Designing a small helical binder for O-acetyl-ADP-ribose deacetylase

How does a helix grip a surface that mixes exposed backbone, greasy side chains and positive charge? This site on O-acetyl-ADP-ribose deacetylase offers glycine-rich loops, a hydrophobic patch, and several lysines and arginines, each calling for different chemistry. Every structure here, and every gain, loss or lack of change, is estimated by computation rather than measured.

The target sequence: MGLQFIKGDITEIKADVIVNAANTELKHGGGVARAILLKGGKIIQEESDKIGWVDLGDFAITSAGNLKAKKIVHIPTIDYKNSKKISYSMLESVLIKVFSWCKENKMKSIALPLLGTGVVGLEKERAKEIIKKVARDFEDLDVMVVEK

The starting binder, of 94 residues: MDEEFEEKIEERLQELMERALEKLEEFKESNEELKGYPDSDLFEAIFAFFLFYLNHKEGGKENYEEDLEEFIEEQKEDYGEPFLIIEEFGEQLL

Backbone model:
């Protein structure tokens, strides 16, 4: 029922949806993506491989394996093949898409990291303001922003 | 200014990633510790280093060496000790 900021391990959170900070190839090698793969199991990578590619500004969905979620939403923050990275405007746009998908699919809760604030270099406070802005339009969705 | 800076970052990143691609096989042949890693992991790690470097050096930030030590420790959690080898490879291409 609302928006929360939590310190913790996103792979241990119970939510209808867990968001992965992915790359555009959906090859889960580092960061949150690696943690999700290790905890959730290889089915996540197998399903990701069948999808193959997701552009910056879009998202993909897999099952959640052994995580305490119904689905994983993969949001790419880097595109190392084309040397691109997510921008603030793309972050806002994709969050609207993802939260809309949650509403349409009757997901009541979502846990996400501070997307783009690691190596990509988005400012944490600005990313938080974007999440707050988008979440205001989705009052029936419980949003948990998880920081390590 | 922000748009101009981001365009410079992307241009430099493209240049550096092209250099990395050209040298990757030679680098892997010289470093047996990397044999167990898929090319996607190596490229993602190199990409992360170049972004870290460009955001720090081209962004005019101070304390690069301290921030680099922190960055390396964070990346080693994910990629293990071979990340030091990957970081050195990235530095050679700068």
């Amino acid at each position: 029922m609302g928006l929360q900021f939590i310190k913790g391990d996103i792979t241990e959170i119970k939510a209808d949806v867990i968001v992965n900070a992915a790359n555009t190839e959906l090859k889960h090698g580092g960061g949150v993506a690696r943690a999700i793969l290790l905890k959730g199991g290889k089915i996540i990578q197998e399903e990701s491989d069948k999808i193959g590619w997701v552009d910056l500004g879009d998202f993909a969905i897999t099952s959640a394996g052994n995580l305490k979620a119904k689905k994983i939403v993969h949001i790419p923050t880097i595109d190392y093949k084309n040397s691109k990275k997510i921008s603030y405007s793309m972050l806002e746009s994709v969050l609207i898409k993802v939260f809309s998908w949650c509403k349409e699919n009757k997901m009541k809760s979502i846990a996400l990291p501070l997307l783009g604030t690691g190596v990509v270099g988005l400012e944490k406070e600005r990313a938080k303001e974007i999440i707050k802005k988008v979440a205001r339009d989705f009052e029936d969705l419980d949003v948990m922003v998880v920081e390590k | 200014m922000d748009e101009e800076f981001e365009e410079k970052i992307e241009e430099r990143l493209q240049e550096l990633m092209e250099r990395a691609l050209e040298k990757l096989e030679e680098f892997k042949e010289s470093n047996e510790e990397l044999k167990g890693y898929p090319d996607s992991d190596l490229f993602e790690a190199i990409f992360a280093f170049f972004l870290f470097y460009l955001n720090h050096k081209e962004g005019g930030k101070e304390n690069y060496e301290e921030d680099l030590e922190e960055f390396i420790e964070e990346q080693k959690e994910d990629y293990g000790e071979p990340f030091l080898i990957i970081e050195e490879f990235g530095e050679q291409l700068l």

At the outset, the binder's second helix lays F43, E44, F47, A48 and L51 across the target's I78, Y80, V119 and V120. Its first helix brings acids to the target's K84 and K85, and its third meets the target's loop at G29 to G31. Each round makes swaps in the template, meaning the best design so far, and is judged against it.

1. What happens with Q14K and E29K, both in the binder's first helix? Predicted affinity is higher, and this design becomes the template. Q14 rests against the target's S83, whereas K14 only grazes it, and binder position 29 has no lasting contact in either form. The contacts do not explain the gain, and neither swap can be credited alone.

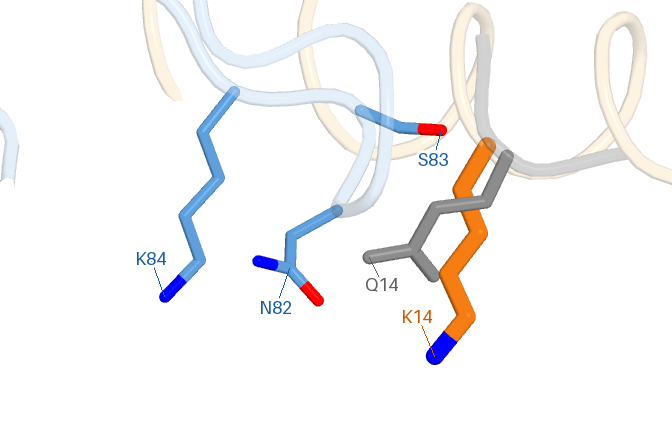
Q14K near the target's N82, S83 and K84, with the old side chain gray, the new one orange and target residues blue. Only one of the repeated predictions is pictured each time, with dashes for its possible hydrogen bonds; the text counts only contacts that most of the models share.

2. How does the template respond to E6D in the first helix and I85K in the fourth? Computed binding is essentially unchanged, so neither swap is kept. The shorter D6 forms a salt bridge with the target's K85, which E6 only skims in this template, while binder position 85 stays off the interface. Binder D2 gains contact with the target's Y88 and binder L13 leaves the target's S83, so the changes may cancel.

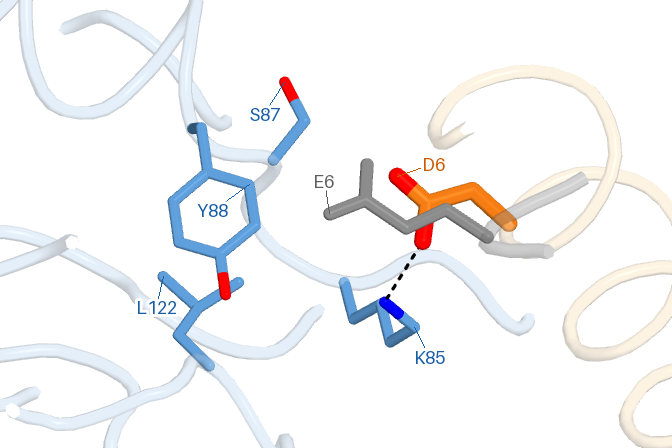
E6D beside the target's K85, S87, Y88 and L122.

3. What about D2N, at the binder's tip, with E77F in the third helix? The pair is expected to reduce affinity and is dropped. D2 makes a salt bridge with the target's R126; asparagine, similar in shape but uncharged, holds no contact. E77 only brushes the target's R34, and F77 finds no partner. The lost charge pair is the likelier cause.

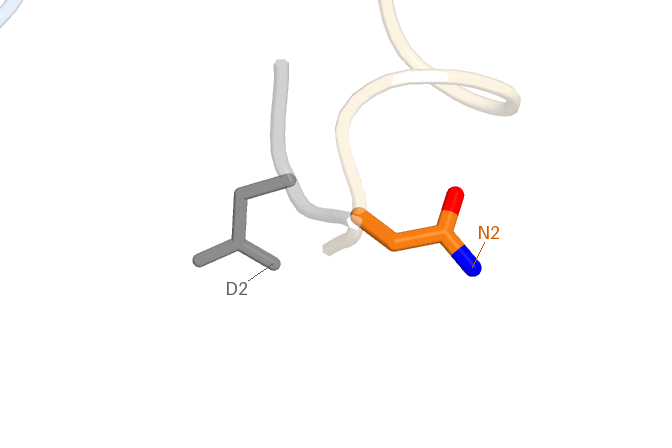
D2N, with the old binder laid onto the new pose and no target residue near enough to draw.

4. Suppose the second helix takes F47D and L51Y? Predicted affinity is far lower, and the template stands. Binder F47 lies against the target's I78, D79, Y80 and S83, and L51 against its K85, V119 and V120. After the swaps, the binder cannot be placed reliably. Burying a carboxylate where a ring sat is probably costly, and tyrosine may crowd the leucine's space.

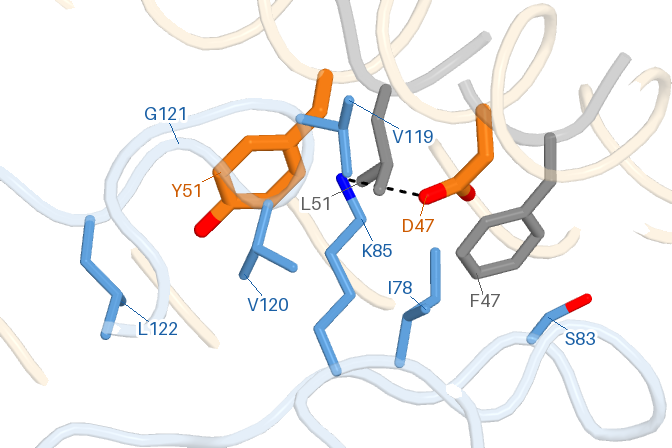
F47D and L51Y among the target's I78, S83, K85 and V119 to L122.

5. What follows from E25Q in the first helix and S40D in the second? Computed binding goes down, and both are discarded. Binder position 25 has no stable contact either way. S40 sits against the target's K27, but D40 hardly reaches it, despite the opposite charges. Binder E44 also loses its hydrogen bond to the target's N23 and its contact with I78, suggesting that the new acid unsettles its neighbourhood.

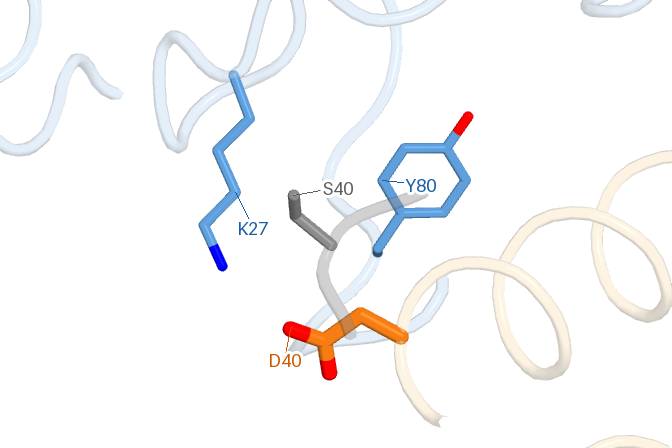
S40D next to the target's K27 and Y80.

6. And L13N in the first helix, with F43D in the second? These swaps are predicted to destabilize the complex severely and are left behind. Binder L13 touches the target's S83, and F43 leans on its Y80. With both made polar, no dependable binding arrangement emerges. Lost hydrophobic cover is a plausible reason, though the blame cannot be divided.

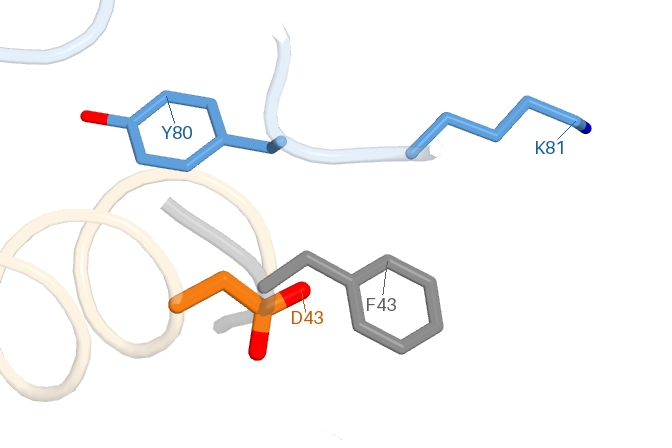
F43D beside the target's Y80 and K81.

7. Where do D41N in the second helix and F71Y in the third lead? Predicted affinity is lower, so the template stays. N41 gains a hydrogen bond to the backbone of the target's G29, which D41 barely reaches, but Y71 largely loses the contact F71 has with the target's V119. The binder shifts, and its N55 no longer bonds to the backbone of the target's V119 and V120. Gains at one loop seem to be outweighed by losses at the other.

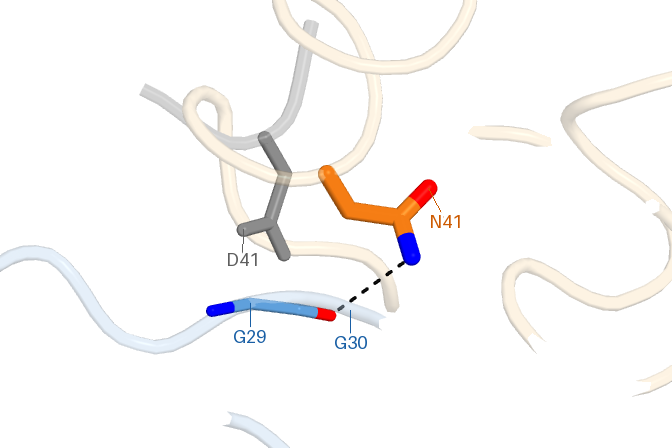
D41N near the target's G29 and G30.

8. What is the effect of D2S at the tip and F43M in the second helix? Computed binding goes down, and neither is adopted. M43 still meets the target's Y80, as the phenylalanine does, but S2 gives up the salt bridge to the target's R126. Binder D78 also loses its hydrogen bond to the target's G31. This again points to the acid at position 2, without clearing methionine.

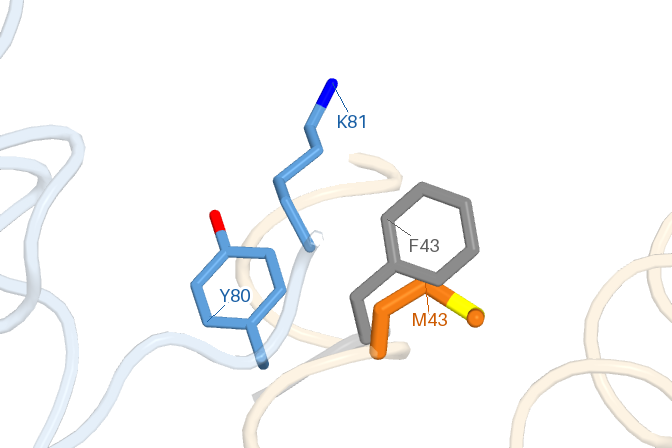
F43M by the target's Y80 and K81.

9. How do D2K and, in the second helix, E44L fare? They are expected to reduce affinity sharply and are not retained. K2 puts a positive charge near the target's R126, replacing attraction with repulsion. Binder E44 hydrogen-bonds to the target's N23 and the backbone of G30 while lying against I78 and Y80. L44 touches N23 and Y80 but its side chain cannot hydrogen-bond. Either change could hurt.

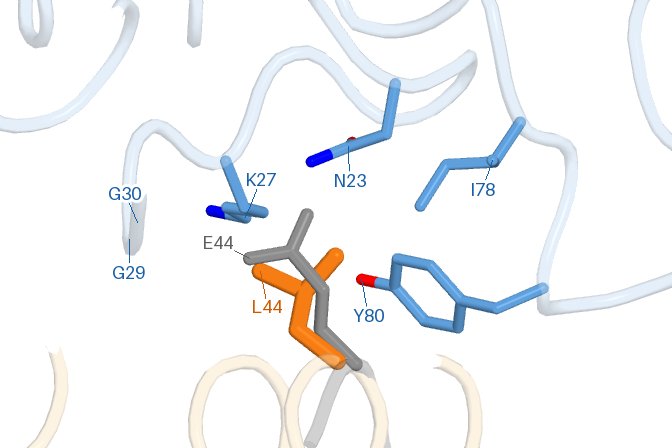
E44L among the target's N23, K27, G29, G30, I78 and Y80.

10. What if the second helix receives S40H and A48L? The pair is predicted to stabilize the complex, giving a new template. H40 keeps the serine's contact with the target's K27. A48 only grazes the target's V119, while L48 lightly touches both V119 and I78. Larger side chains may fill the interface better, but the contact changes are modest and neither swap is tested alone.

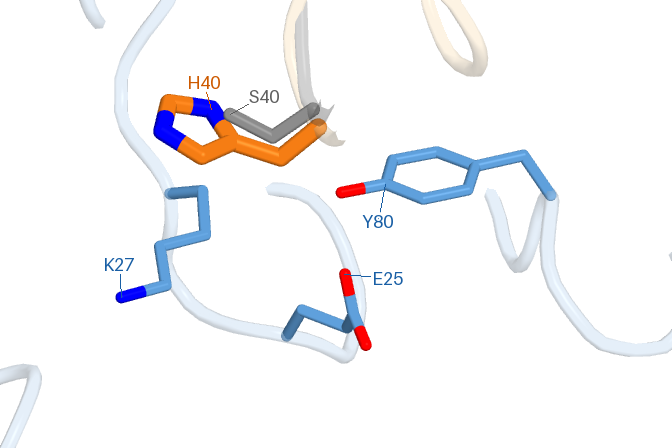
S40H near the target's E25, K27 and Y80.

11. What comes of E10R in the first helix together with E44K? Computed binding goes down steeply, and the template is kept. Binder E10 lies along the target's K84 and bonds to the backbone of K85; R10 holds neither. K44 finds a salt bridge with the target's E25 but gives up N23 and I78, and binder H40 and F43 lose their partners too. The new charge pair apparently cannot repay those losses.

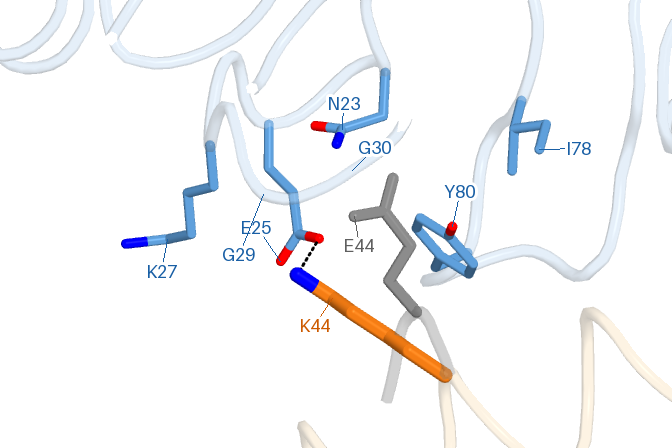
E44K with the target's N23, E25, K27, G29, G30, I78 and Y80.

12. What does E6D do alongside F52L in the second helix? The combination is expected to enhance affinity, and it becomes the template. Both E6 and D6 pair with the target's K85 here, and both F52 and L52 merely skim its V119. Elsewhere, binder D2 gains the target's Y88, E44 bonds to its G30 backbone and L48 settles onto its I78, though binder D78 loses a salt bridge to R34. Better seating may explain the gain. E6D brings no net change in round 2, but its partner and template differ there, so F52L is not isolated.

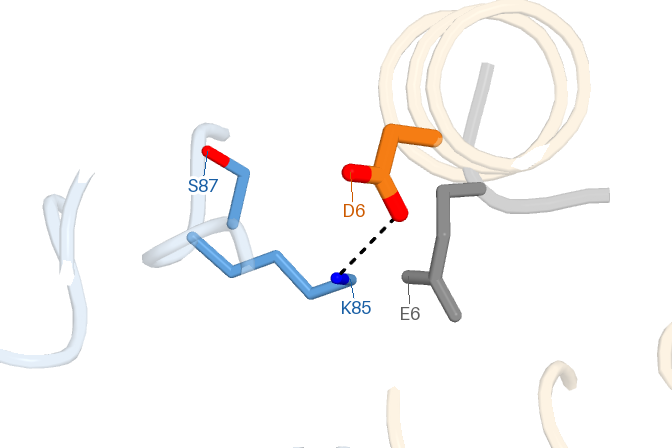
E6D beside the target's K85 and S87.

13. How does E44K behave when paired with M17Q in the first helix? Predicted affinity is much lower, and both are set aside. Binder position 17 is marginal before and after, grazing the target's S83. K44 keeps the target's Y80 but loses I78 and the hydrogen bonds to N23 and G30, and binder H40 and F43 again disengage. The shared pattern with round 11 implicates the loss of glutamate 44.

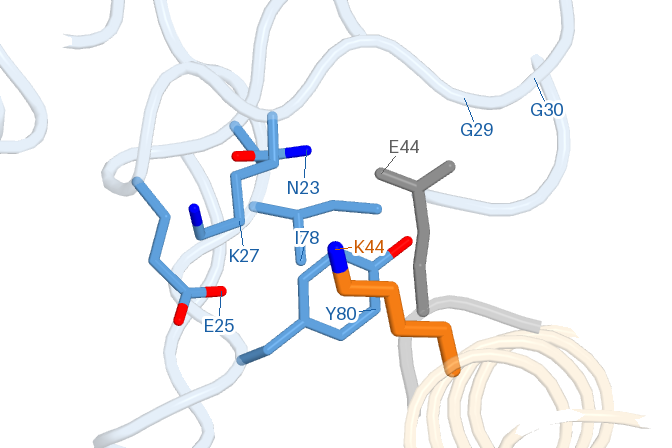
E44K amid the target's N23, E25, K27, G29, G30, I78 and Y80.

14. What happens when E10Y accompanies F47L? Computed binding goes down, leaving the template as it is. Y10 touches the target's K84 and keeps the backbone bond to K85, but cannot form the glutamate's salt bridge with K84. L47 retains the target's I78 and Y80 yet loses S83. The drop is milder than in round 4, consistent with leucine preserving some of the ring's hydrophobic role.

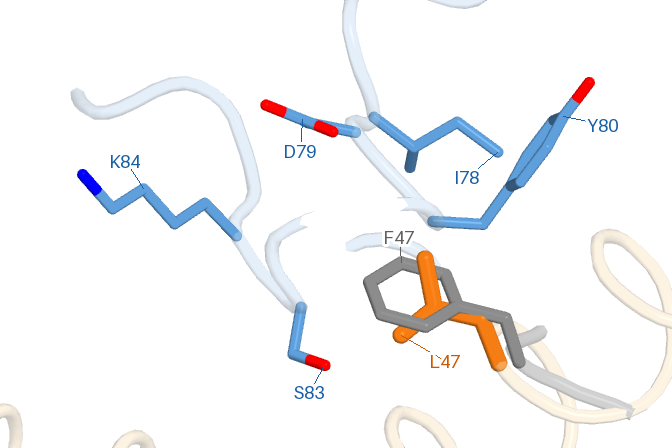
F47L against the target's I78, D79, Y80, S83 and K84.

15. What of K14H in the first helix and D78Y in the third? The swaps are predicted to destabilize the complex and are not carried forward. Binder position 14 only brushes the target's S83 either way. Binder D78 hydrogen-bonds to the target's G31 backbone and, through its own backbone, to R34. Y78 touches both without those bonds, suggesting that this loop prefers a compact hydrogen-bond acceptor to a ring.

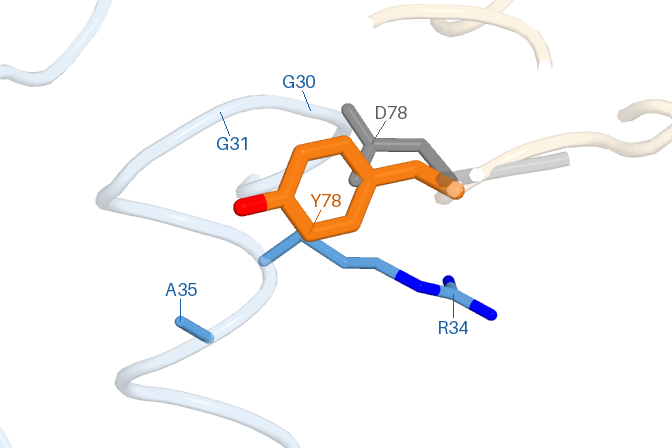
D78Y near the target's G30, G31, R34 and A35.

16. Suppose D2S is combined with L48P, in the middle of the second helix? Predicted affinity is far lower, and the template holds. S2 lacks the aspartate's contacts with the target's Y88 and R126. P48 keeps the target's V119 but loses I78, while binder E44 loses both I78 and G30. Proline lacks the backbone NH that a helix relies on, so distortion probably adds to the lost salt bridge.

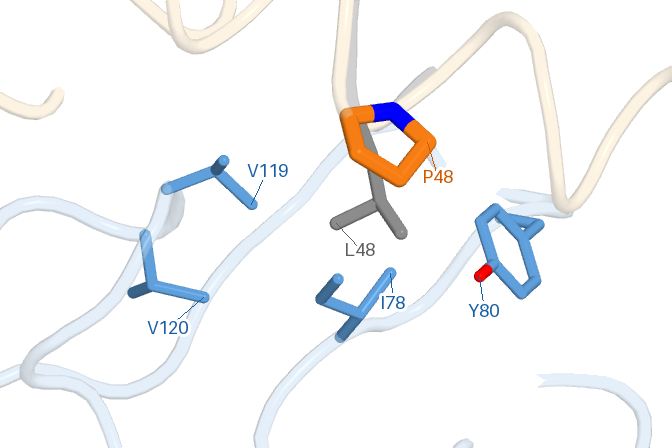
L48P among the target's I78, Y80, V119 and V120.

17. How do H40D and, in the fourth helix, F83Y compare with the template? They are expected to reduce affinity and are not kept. Binder position 83 stays off the interface. D40 retains the target's K27, touches Y80 and gains a salt bridge with K81, but lies close to the target's acidic E25. Binder E44 and Y79 lose their hydrogen bonds to the target's G30. As in round 5, an acid here appears to disturb nearby bonding.

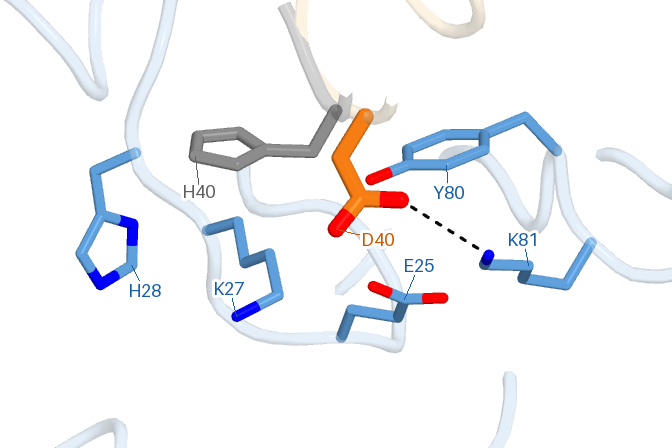
H40D with the target's E25, K27, H28, Y80 and K81.

The best design is the template from round 12, carrying E6D, Q14K, E29K, S40H, A48L and F52L. Its predicted affinity is far higher than that of the start, and its interface is modelled with confidence.

Its sequence: MDEEFDEKIEERLKELMERALEKLEEFKKSNEELKGYPDHDLFEAIFLFFLLYLNHKEGGKENYEEDLEEFIEEQKEDYGEPFLIIEEFGEQLL

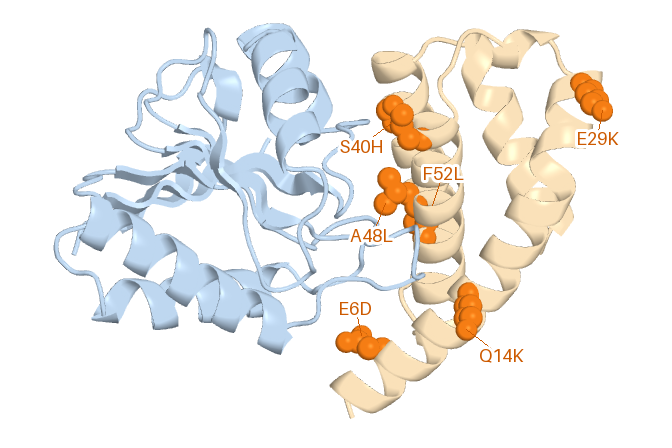
The whole final complex, with the target pale blue, the binder pale orange and side chains that differ from the start as orange spheres.

What, then, does this target want? The predictions favor a hydrophobic centre on an unbroken helix: binder F43 and F47 against the target's Y80 and I78, with L48, L51 and F71 covering its V119 and V120. Beside that centre they favor glutamate at binder position 44, which bonds to the target's N23 and G30, and histidine at 40 against its K27.

They also favor acids at binder positions 2, 6 and 10, facing the target's R126, K85 and K84. The exposed loop backbone takes hydrogen bonds, from binder D78 and Y79 at the target's G29 to G31, and from binder N55 and K61 at its V119 to G121.

Because the swaps come in pairs, these preferences remain inferences. The predictions argue against acids at binder positions 40, 43 and 47, proline at 48, tyrosine at 71 or 78, and giving up the acids at 2, 10 and especially 44, even in exchange for a new salt bridge.